# Mutating a nanobody against Bacteroidales thioredoxin

A tryptophan sits just ahead of the active-site cysteines of thioredoxin from Bacteroidales, offering a binder a broad, flat ring to pack against. The nanobody followed here was modelled on this ring and the surface around it.

Target sequence: MENLTDIIKGSQLTLVDFYATWCGPCKMMHPVLEQLKKELGDSIRVIKVDIDKNESTAMQMRIQSVPTLMLFQSGEMKWRQSGAMSLADLKATIAKYQ

Starting nanobody: QVQLVESGGALVQPGGSLRLSCAASGFTTAINTERWYRQAPGKEREWVAGIIVSTGATSYEDSVEGRFTISRDDARNTVYLQMNSLKPEDTAVYYCAAFLLLDPPGVQLYWGQGTQVTVSS

Predicted structure:
């Protein structure tokens, strides 16, 4: 898994999905994020982080529930939310930071 | 205050047995799933066993199936891991986890602090 710390330092808006393979609601987010990437293209970077394979990162980010979505730009966390989210709500949230 | 407290870790010889306990307290919402994980030195934490509280359904990682048994005492809000035929490869810190369902849909995670199991001659 890529080093999240290095990834979020870029100027490109980055959406991070913290998930687990055993998490049903996390699986619901897969097609939502795929469609988001198709619609927003290069304006968004979508990264998925498996909390079981990235334990130290999950601890550093204080991930206590899955899915947890975070939005980063230039090393700064702009927004964070726990729980599954509709495509429409996610797009509306991202628009606030574009 | 929500707490998960593991106990029962020890030093045992290969072929030996141990029973781990995880006592849960402070939960105001019903636990959906409880699991055991383990982490050996220099390795990632890995899932070992799980139990769905409402159904009693259990599942196991391949390398422990047939040797480990997860069970639950609902009255004591305690989950157990019976470990038989222990091997040096089972040496790890064992963690209890409790998973709760959320609205909007998601899973809330609670972890214990771990208990050390060492299998060595």
């Amino acid at each position: 898994m890529e080093n999240l710390t290095d990834i979020i330092k870029g100027s490109q808006l980055t959406l991070v999905d913290f998930y687990a393979t055993w998490c049903g609601p996390c699986k619901m987010m897969h097609p939502v994020l795929e469609q988001l990437k198709k619609e927003l293209g290069d304006s968004i970077r979508v990264i998925k982080v498996d909390i079981d394979k990235n334990e130290s990162t999950a601890m550093q980010m204080r991930i206590q529930s899955v899915p947890t979505l975070m939005l980063f730009q230039s090393g700064e966390m702009k927004w964070r939310q726990s729980g599954a989210m509709s495509l429409a709500d996610l797009k509306a949230t991202i628009a606030k930071y574009q | 205050q929500v707490q998960l407290v593991e106990s029962g870790g020890a030093l045992v010889q290969p072929g030996g047995s141990l029973r781990l306990s995880c006592a849960a307290s402070g939960f105001t919402t019903a636990i959906n799933t409880e699991r055991w994980y383990r982490q050996a030195p220099g390795k990632e934490r890995e899932w070992v066993a799980g139990i769905i509280v409402s159904t009693g359904a259990t599942s196991y990682e391949d390398s422990v199936e047939g040797r480990f048994t997860i069970s639950r005492d609902d009255a004591r809000n305690t989950v157990y891991l019976q470990m038989n035929s222990l091997k040096p490869e089972d040496t790890a810190v064992y963690y209890c986890a409790a998973f709760l369902l959320l609205d909007p849909p998601g899973v809330q995670l609670y972890w214990g602090q771990g208990t050390q199991v060492t299998v060595s001659s």

Residues are numbered sequentially along each chain, not by an antibody scheme. All structures and all gains or losses in binding were computed, and none was checked by experiment.

At the start, that tryptophan, target W22, lay against binder R35 in CDR1 and F99, V107 and L109 in CDR3. Binder P105, V107 and L109 made main-chain hydrogen bonds with target A84, V66 and Q64, respectively, while framework Q39 and R45 reached target E55. Each mutant was made from, and compared with, the best design so far, called the parent.

## R35I

Replacing the CDR1 arginine with isoleucine made predicted affinity fall sharply. R35 had rested on target W22, whereas the mutant could not be placed on the target with confidence. A short, branched hydrophobe was apparently no substitute for the long, charged side chain.

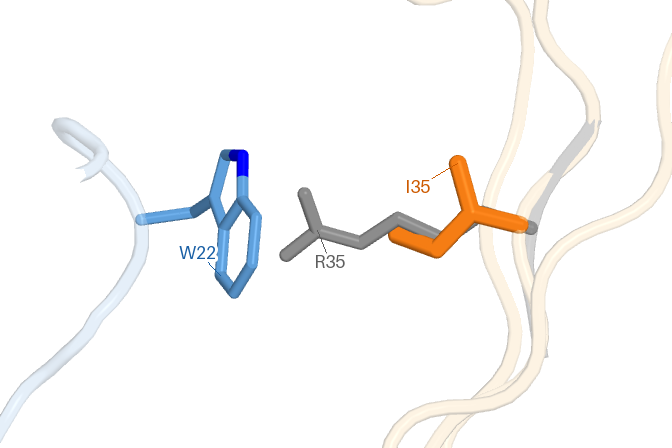
R35I overlaid on the parent's pose near target W22, with the old side chain gray, the new one orange and the target blue. Here and below, any dashes link polar atoms that lie close in one sampled model; the description keeps to bonds found in a majority of the models.

## R35F

With phenylalanine at the same position, predicted affinity also fell steeply. An aromatic ring might in principle stack on target W22, but no reliable pose emerged, suggesting that arginine offered more than packing surface.

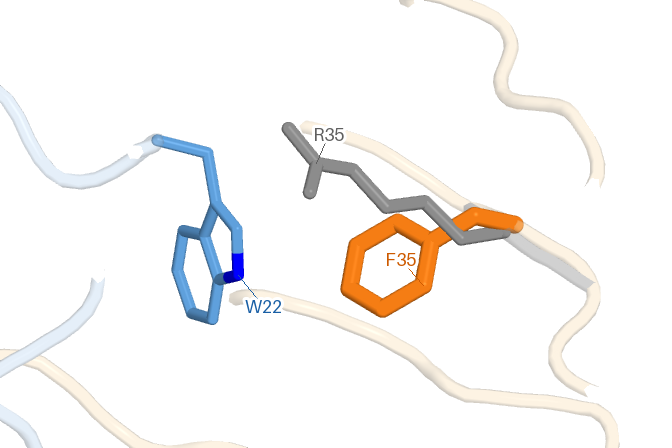
R35F overlaid on the parent's pose beside target W22.

## P105R and G106A

The neighboring CDR3 mutations P105R and G106A brought a large rise in predicted affinity, and this mutant became the parent. P105 had packed against target P25 and A84. R105 lay against G83 and A84, kept the main-chain bond to A84 and added a hydrogen bond to that residue's backbone. A106, like the glycine before it, only grazed target P25, V66, P67 and G83.

The whole nanobody also shifted. Binder N32 and T33 moved onto target W22, R35 left that ring and formed a salt bridge with target D52, and framework R45 lost its hold on target E55. Replacing a rigid proline and a flexible glycine may have let the loop settle differently, though neither mutation was tested alone.

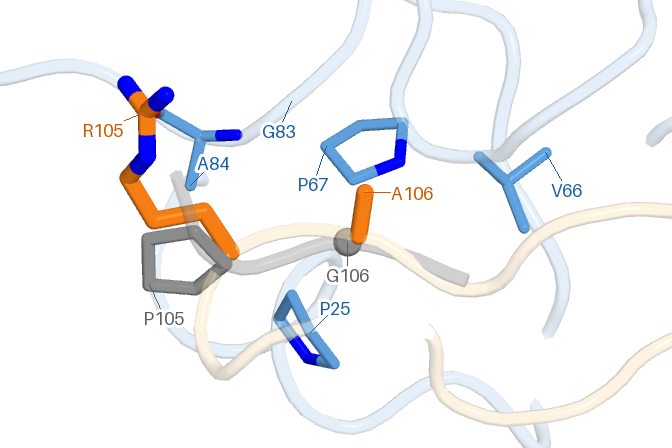
P105R and G106A with target P25, V66, P67, G83 and A84.

## I52F

Predicted affinity fell when I52 in CDR2 became phenylalanine. The isoleucine had packed against target W22, and the new ring reached both W22 and D52, but binder F99 lost contact with target S65. Extra bulk beside the tryptophan may have disturbed nearby packing, and a nonpolar ring is a poor partner for aspartate.

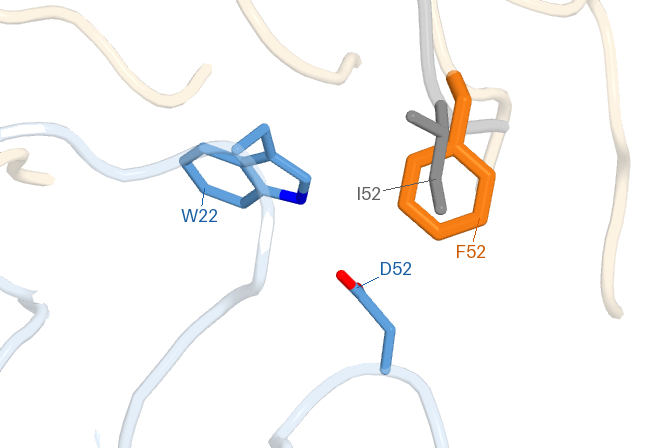
Binder I52F with target W22 and D52.

## F99N

The CDR3 mutation F99N caused a large fall in predicted affinity. F99 had contacted target W22, I51 and S65, and the mutant had no dependable pose. A small polar amide probably could not fill this largely hydrophobic space.

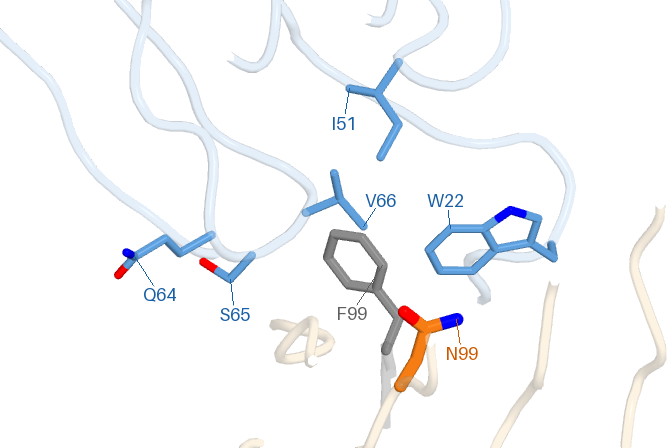
F99N with target W22, I51, Q64, S65 and V66.

## T33L and P104M

Combining T33L in CDR1 with P104M in CDR3 lowered predicted affinity. L33 still met target W22, and M104 only brushed target P25, as the proline had. The pose moved, however. Binder N32 left W22, and R35 returned to it while losing a salt bridge with target E55. In the framework, Y37 traded packing on target M59 for a hydrogen bond to D52, and E44 gained one to target S56. The larger leucine may have forced this shift, but its effect could not be separated from that of P104M.

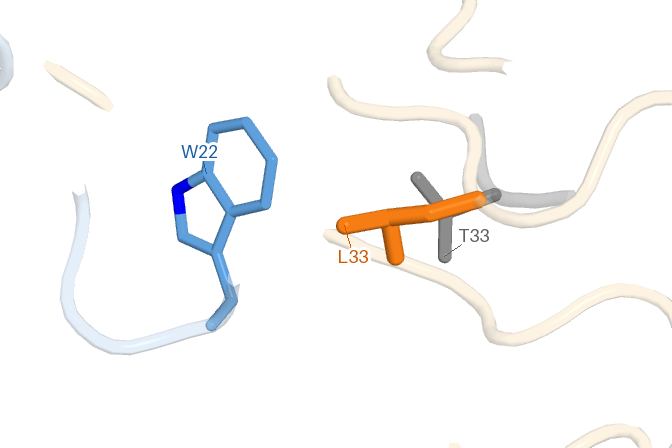
T33L beside target W22, with the parent overlaid on the mutant's pose.

## N32R and A106K

Predicted affinity rose greatly with N32R in CDR1 and A106K in CDR3, and both were carried forward. R32 retained the contact with target W22. Where A106 had hardly reached the target, K106 packed against S82 and G83, although binder R105 gave up its own contact with G83. Arginine can lie across an aromatic ring, and lysine's long chain can span a gap that alanine cannot, so either or both could explain the gain.

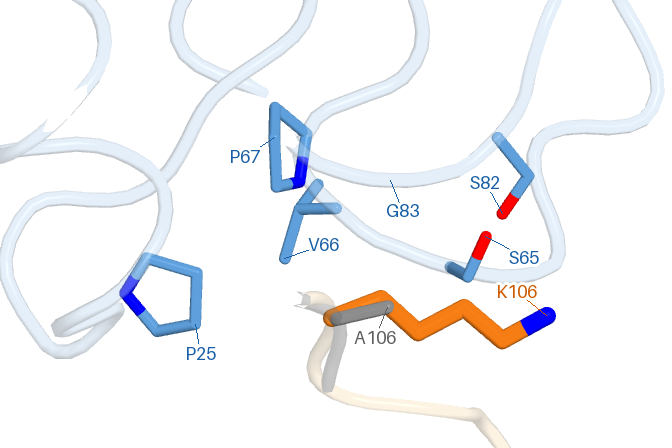
A106K with target P25, S65, V66, P67, S82 and G83.

## R35Y and Q108N

Together, R35Y in CDR1 and Q108N in CDR3 sent predicted affinity far below the parent's. R35 had formed salt bridges with target D52 and E55, and Q108 had hydrogen-bonded to the backbone of target Q64. The mutant gave no trustworthy pose. Tyrosine lacks the charge and asparagine has less reach, so both interactions were plausibly at risk.

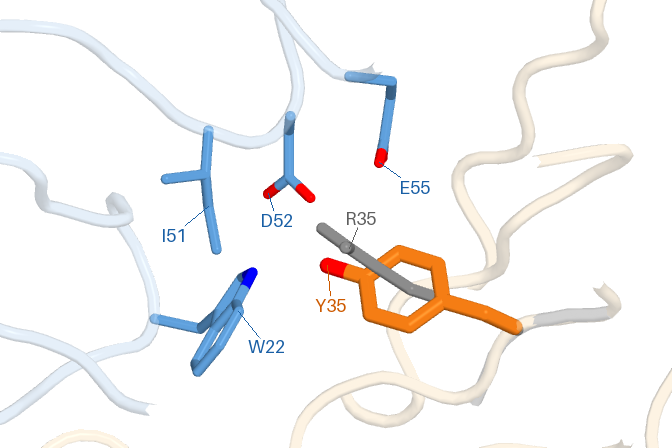
R35Y overlaid on the parent's pose with target W22, I51, D52 and E55.

## R35N and I52H

A steep fall in predicted affinity followed R35N in CDR1 and I52H in CDR2. Neither new residue kept a stable contact, so the salt bridges to target D52 and E55 disappeared along with the isoleucine's packing on W22. Binder R105 gained packing against target A84, evidently too little to compensate.

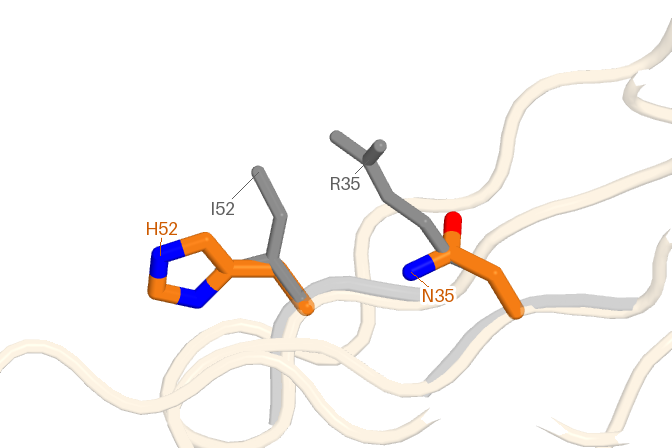
R35N and I52H, with the parent overlaid on the mutant's pose.

## F99L

Leucine in place of F99 in CDR3 lowered predicted affinity sharply. The phenyl ring had touched target W22, I51 and S65, and without it the binding mode became uncertain. Because leucine is also hydrophobic, the result suggested a need for the ring's size or flat shape.

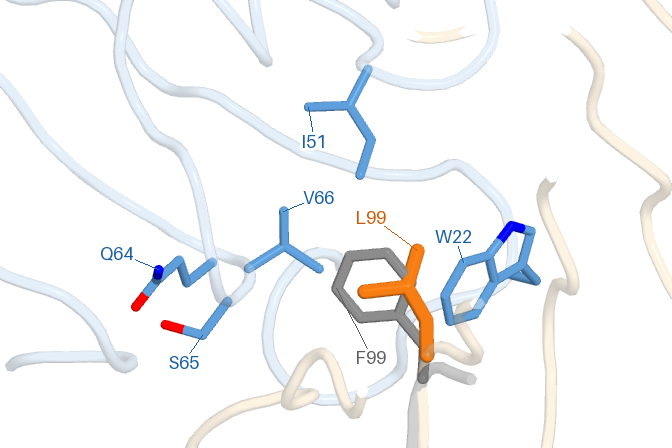
F99L with target W22, I51, Q64, S65 and V66.

## T33A

Trimming T33 in CDR1 to alanine raised predicted affinity, making this mutant the parent. Alanine packed against target W22 as threonine had, while binder F99 lost its contact with target S65. These contacts did not explain the gain. A smaller residue may simply fit better beside the tryptophan, consistent with the fall in the mutant carrying T33L.

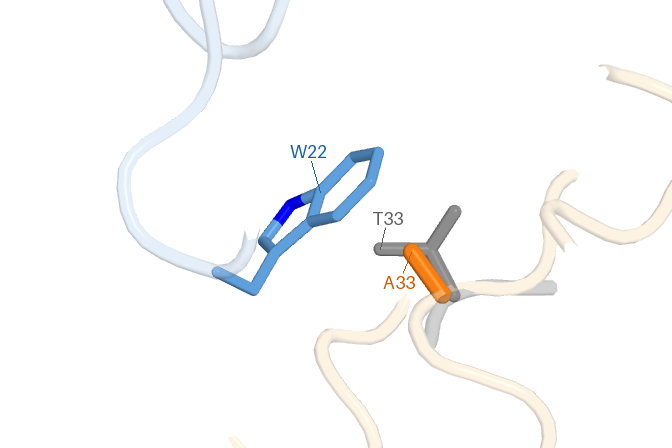
T33A beside target W22.

## R105F

Predicted affinity was essentially unchanged by R105F in CDR3, and the parent was retained. Phenylalanine preserved the main-chain bond with target A84 and added packing against M28 and A84, while binder K106 lost contact with target G83. The extra hydrophobic contact brought no evident net benefit.

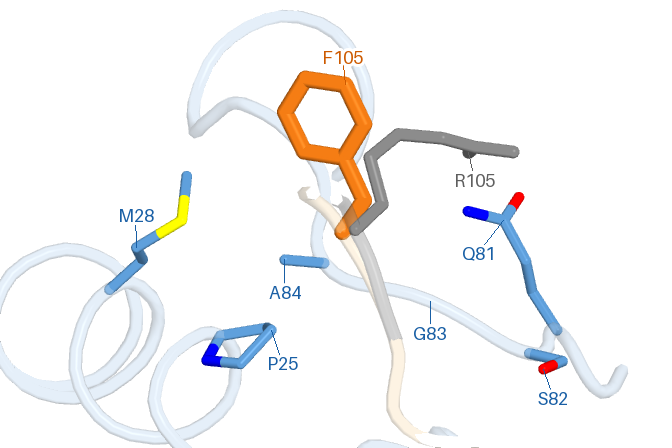
R105F with target P25, M28, Q81, S82, G83 and A84.

## R35D and Q108S

With R35D in CDR1 and Q108S in CDR3, predicted affinity fell heavily. R35 had bridged target D52 and E55 and hydrogen-bonded to the backbone of I51. D35 found no lasting partner, as expected for an acid facing other acids. S108 merely skimmed target Q64 and S65, losing the glutamine's bond to the Q64 backbone. Binder W111 also lost a hydrogen bond to Q64, while K106 gained one to target S82. Charge repulsion was a likely contributor, though this pair did not isolate it.

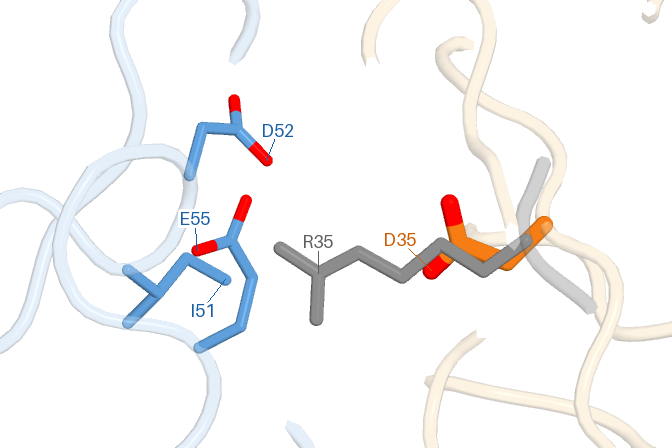
R35D with target I51, D52 and E55.

## I52T

The CDR2 mutation I52T left predicted affinity about level and was not kept. Threonine packed against target W22 just as isoleucine had. Both are compact and branch near the backbone, so, set beside I52F, this suggested that size and shape mattered more here than strict hydrophobicity.

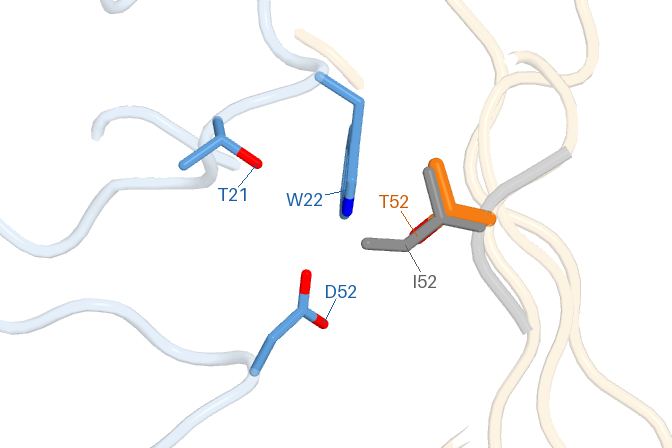
Binder I52T with target T21, W22 and D52.

## R35Y and P104D

Pairing R35Y in CDR1 with P104D in CDR3 produced a large fall in predicted affinity. No convincing pose remained. P104 had only grazed target P25, whereas R35 had engaged I51, D52 and E55, making loss of the arginine the likelier cause, although a change in loop shape could have contributed.

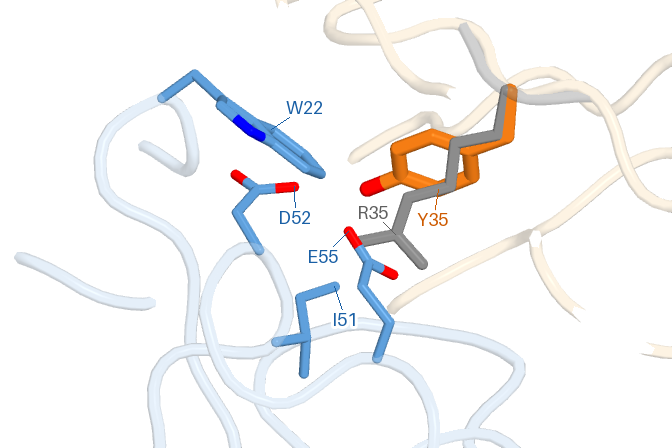
R35Y overlaid on the parent's pose near target I51, D52, E55 and W22.

## V107P

Predicted affinity plunged when V107 in CDR3 became proline. Valine had packed against target W22 and C23 and made a main-chain hydrogen bond with V66, but the mutant could not be positioned reliably. Proline has no backbone amide hydrogen to donate and restricts the chain's shape, either of which could have broken this pairing.

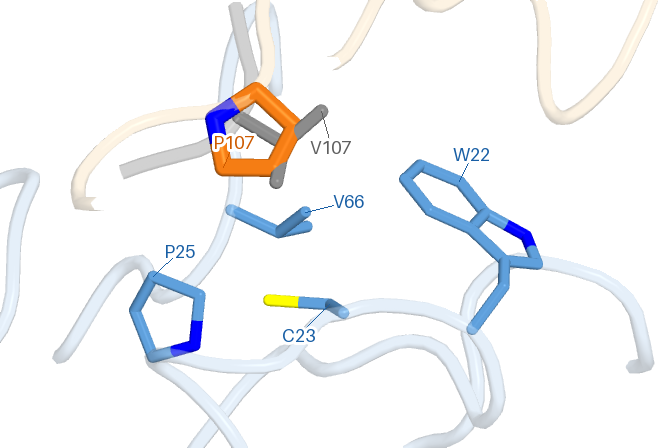
V107P with target W22, C23, P25 and V66.

## F99I

Isoleucine at CDR3 position 99 made predicted affinity fall steeply. In this parent F99 lay against target W22 and I51, and the mutant's placement was uncertain. Like leucine, isoleucine seemed unable to reproduce the packing of an aromatic ring.

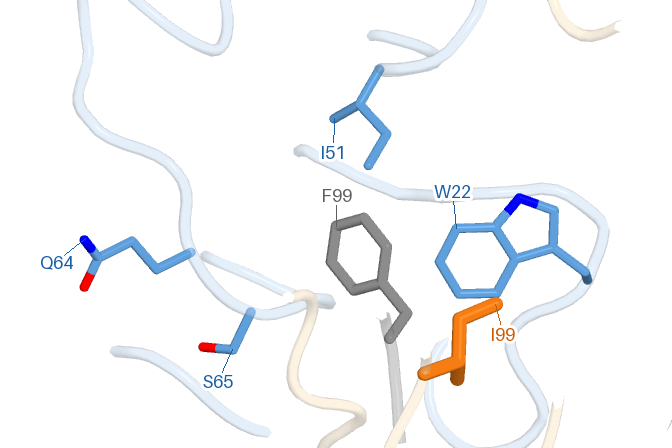
F99I with target W22, I51, Q64 and S65.

## R105V and K106Q

Predicted affinity held roughly steady with R105V and K106Q in CDR3, so the parent stayed. V105 kept the main-chain bond with target A84 and added packing on G83 and A84. Q106 retained the lysine's contacts with target S65 and G83, lost S82 and hydrogen-bonded to S65. Positive charge therefore appeared dispensable at these positions.

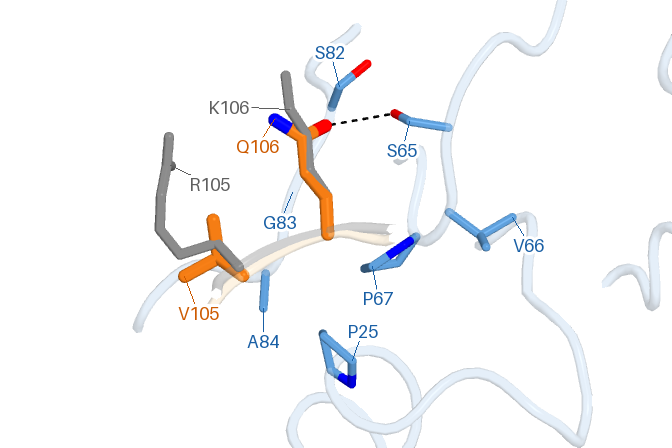
R105V and K106Q with target P25, S65, V66, P67, S82, G83 and A84.

## R35F

Introduced into the current parent's CDR1, R35F again drove predicted affinity far down. Phenylalanine could supply neither the salt bridges to target D52 and E55 nor the hydrogen bond to the I51 backbone, and no credible pose was found. The gains elsewhere had apparently not made the arginine expendable.

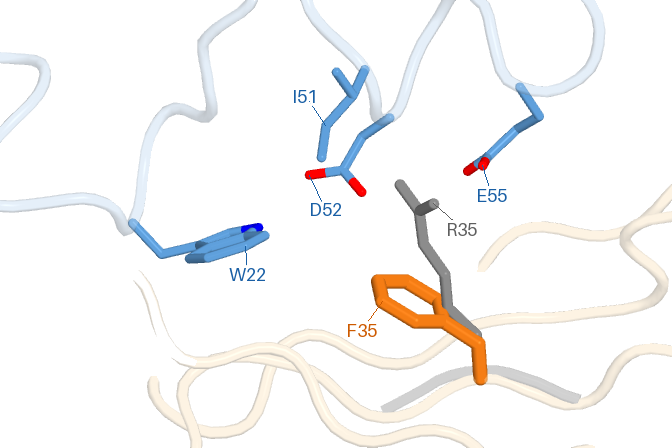
R35F overlaid on the parent's pose with target W22, I51, D52 and E55.

## The design with N32R, T33A, P105R and G106K

The best design overall was the parent established by T33A. It carried N32R, T33A, P105R and G106K, the last by way of alanine, and its predicted affinity was far above that of the start.

Final nanobody: QVQLVESGGALVQPGGSLRLSCAASGFTTAIRAERWYRQAPGKEREWVAGIIVSTGATSYEDSVEGRFTISRDDARNTVYLQMNSLKPEDTAVYYCAAFLLLDPRKVQLYWGQGTQVTVSS

Its interface was modelled with confidence. Alongside the CDR contacts already described, binder L101 packed against target P25. The framework also contributed, with Y37 and R45 on target M59, W47 on E55, and W111 hydrogen-bonded to Q64.

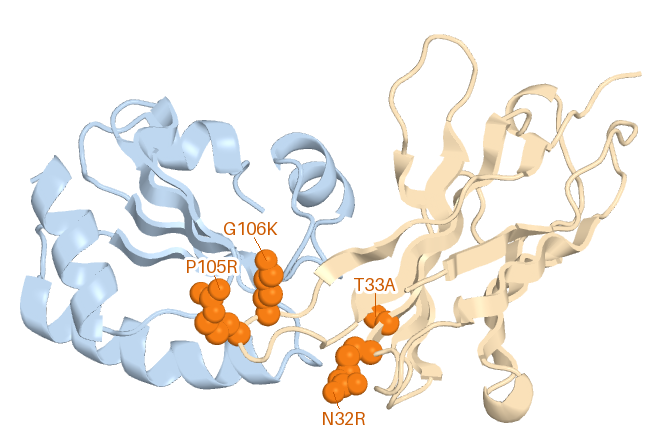
The final complex, with the target pale blue, the binder pale orange and side chains that differ from the start as orange spheres.

## What this target wants from a binder

The predictions favored surrounding target W22 with binder positions 32, 33, 52, 99 and 107. Phenylalanine was strongly preferred at 99, alanine did best at 33, and a compact isoleucine or threonine suited 52. Next to this cluster, arginine at 35 answered the acidic target residues D52 and E55, and every mutant that replaced it fell sharply in predicted affinity.

Along CDR3, the models favored main-chain hydrogen bonds from positions 105, 107 and 109 to target A84, V66 and Q64. Side-chain choice was looser at 105, which accepted arginine, phenylalanine or valine. A long lysine or glutamine reached the target from 106, although the gain with lysine was seen only together with arginine at 32.

The predictions argued against removing the positive charge at 35, replacing the ring at 99 with an aliphatic or small polar side chain, placing proline at 107, and adding bulk beside the tryptophan at 52 or, less certainly, at 33.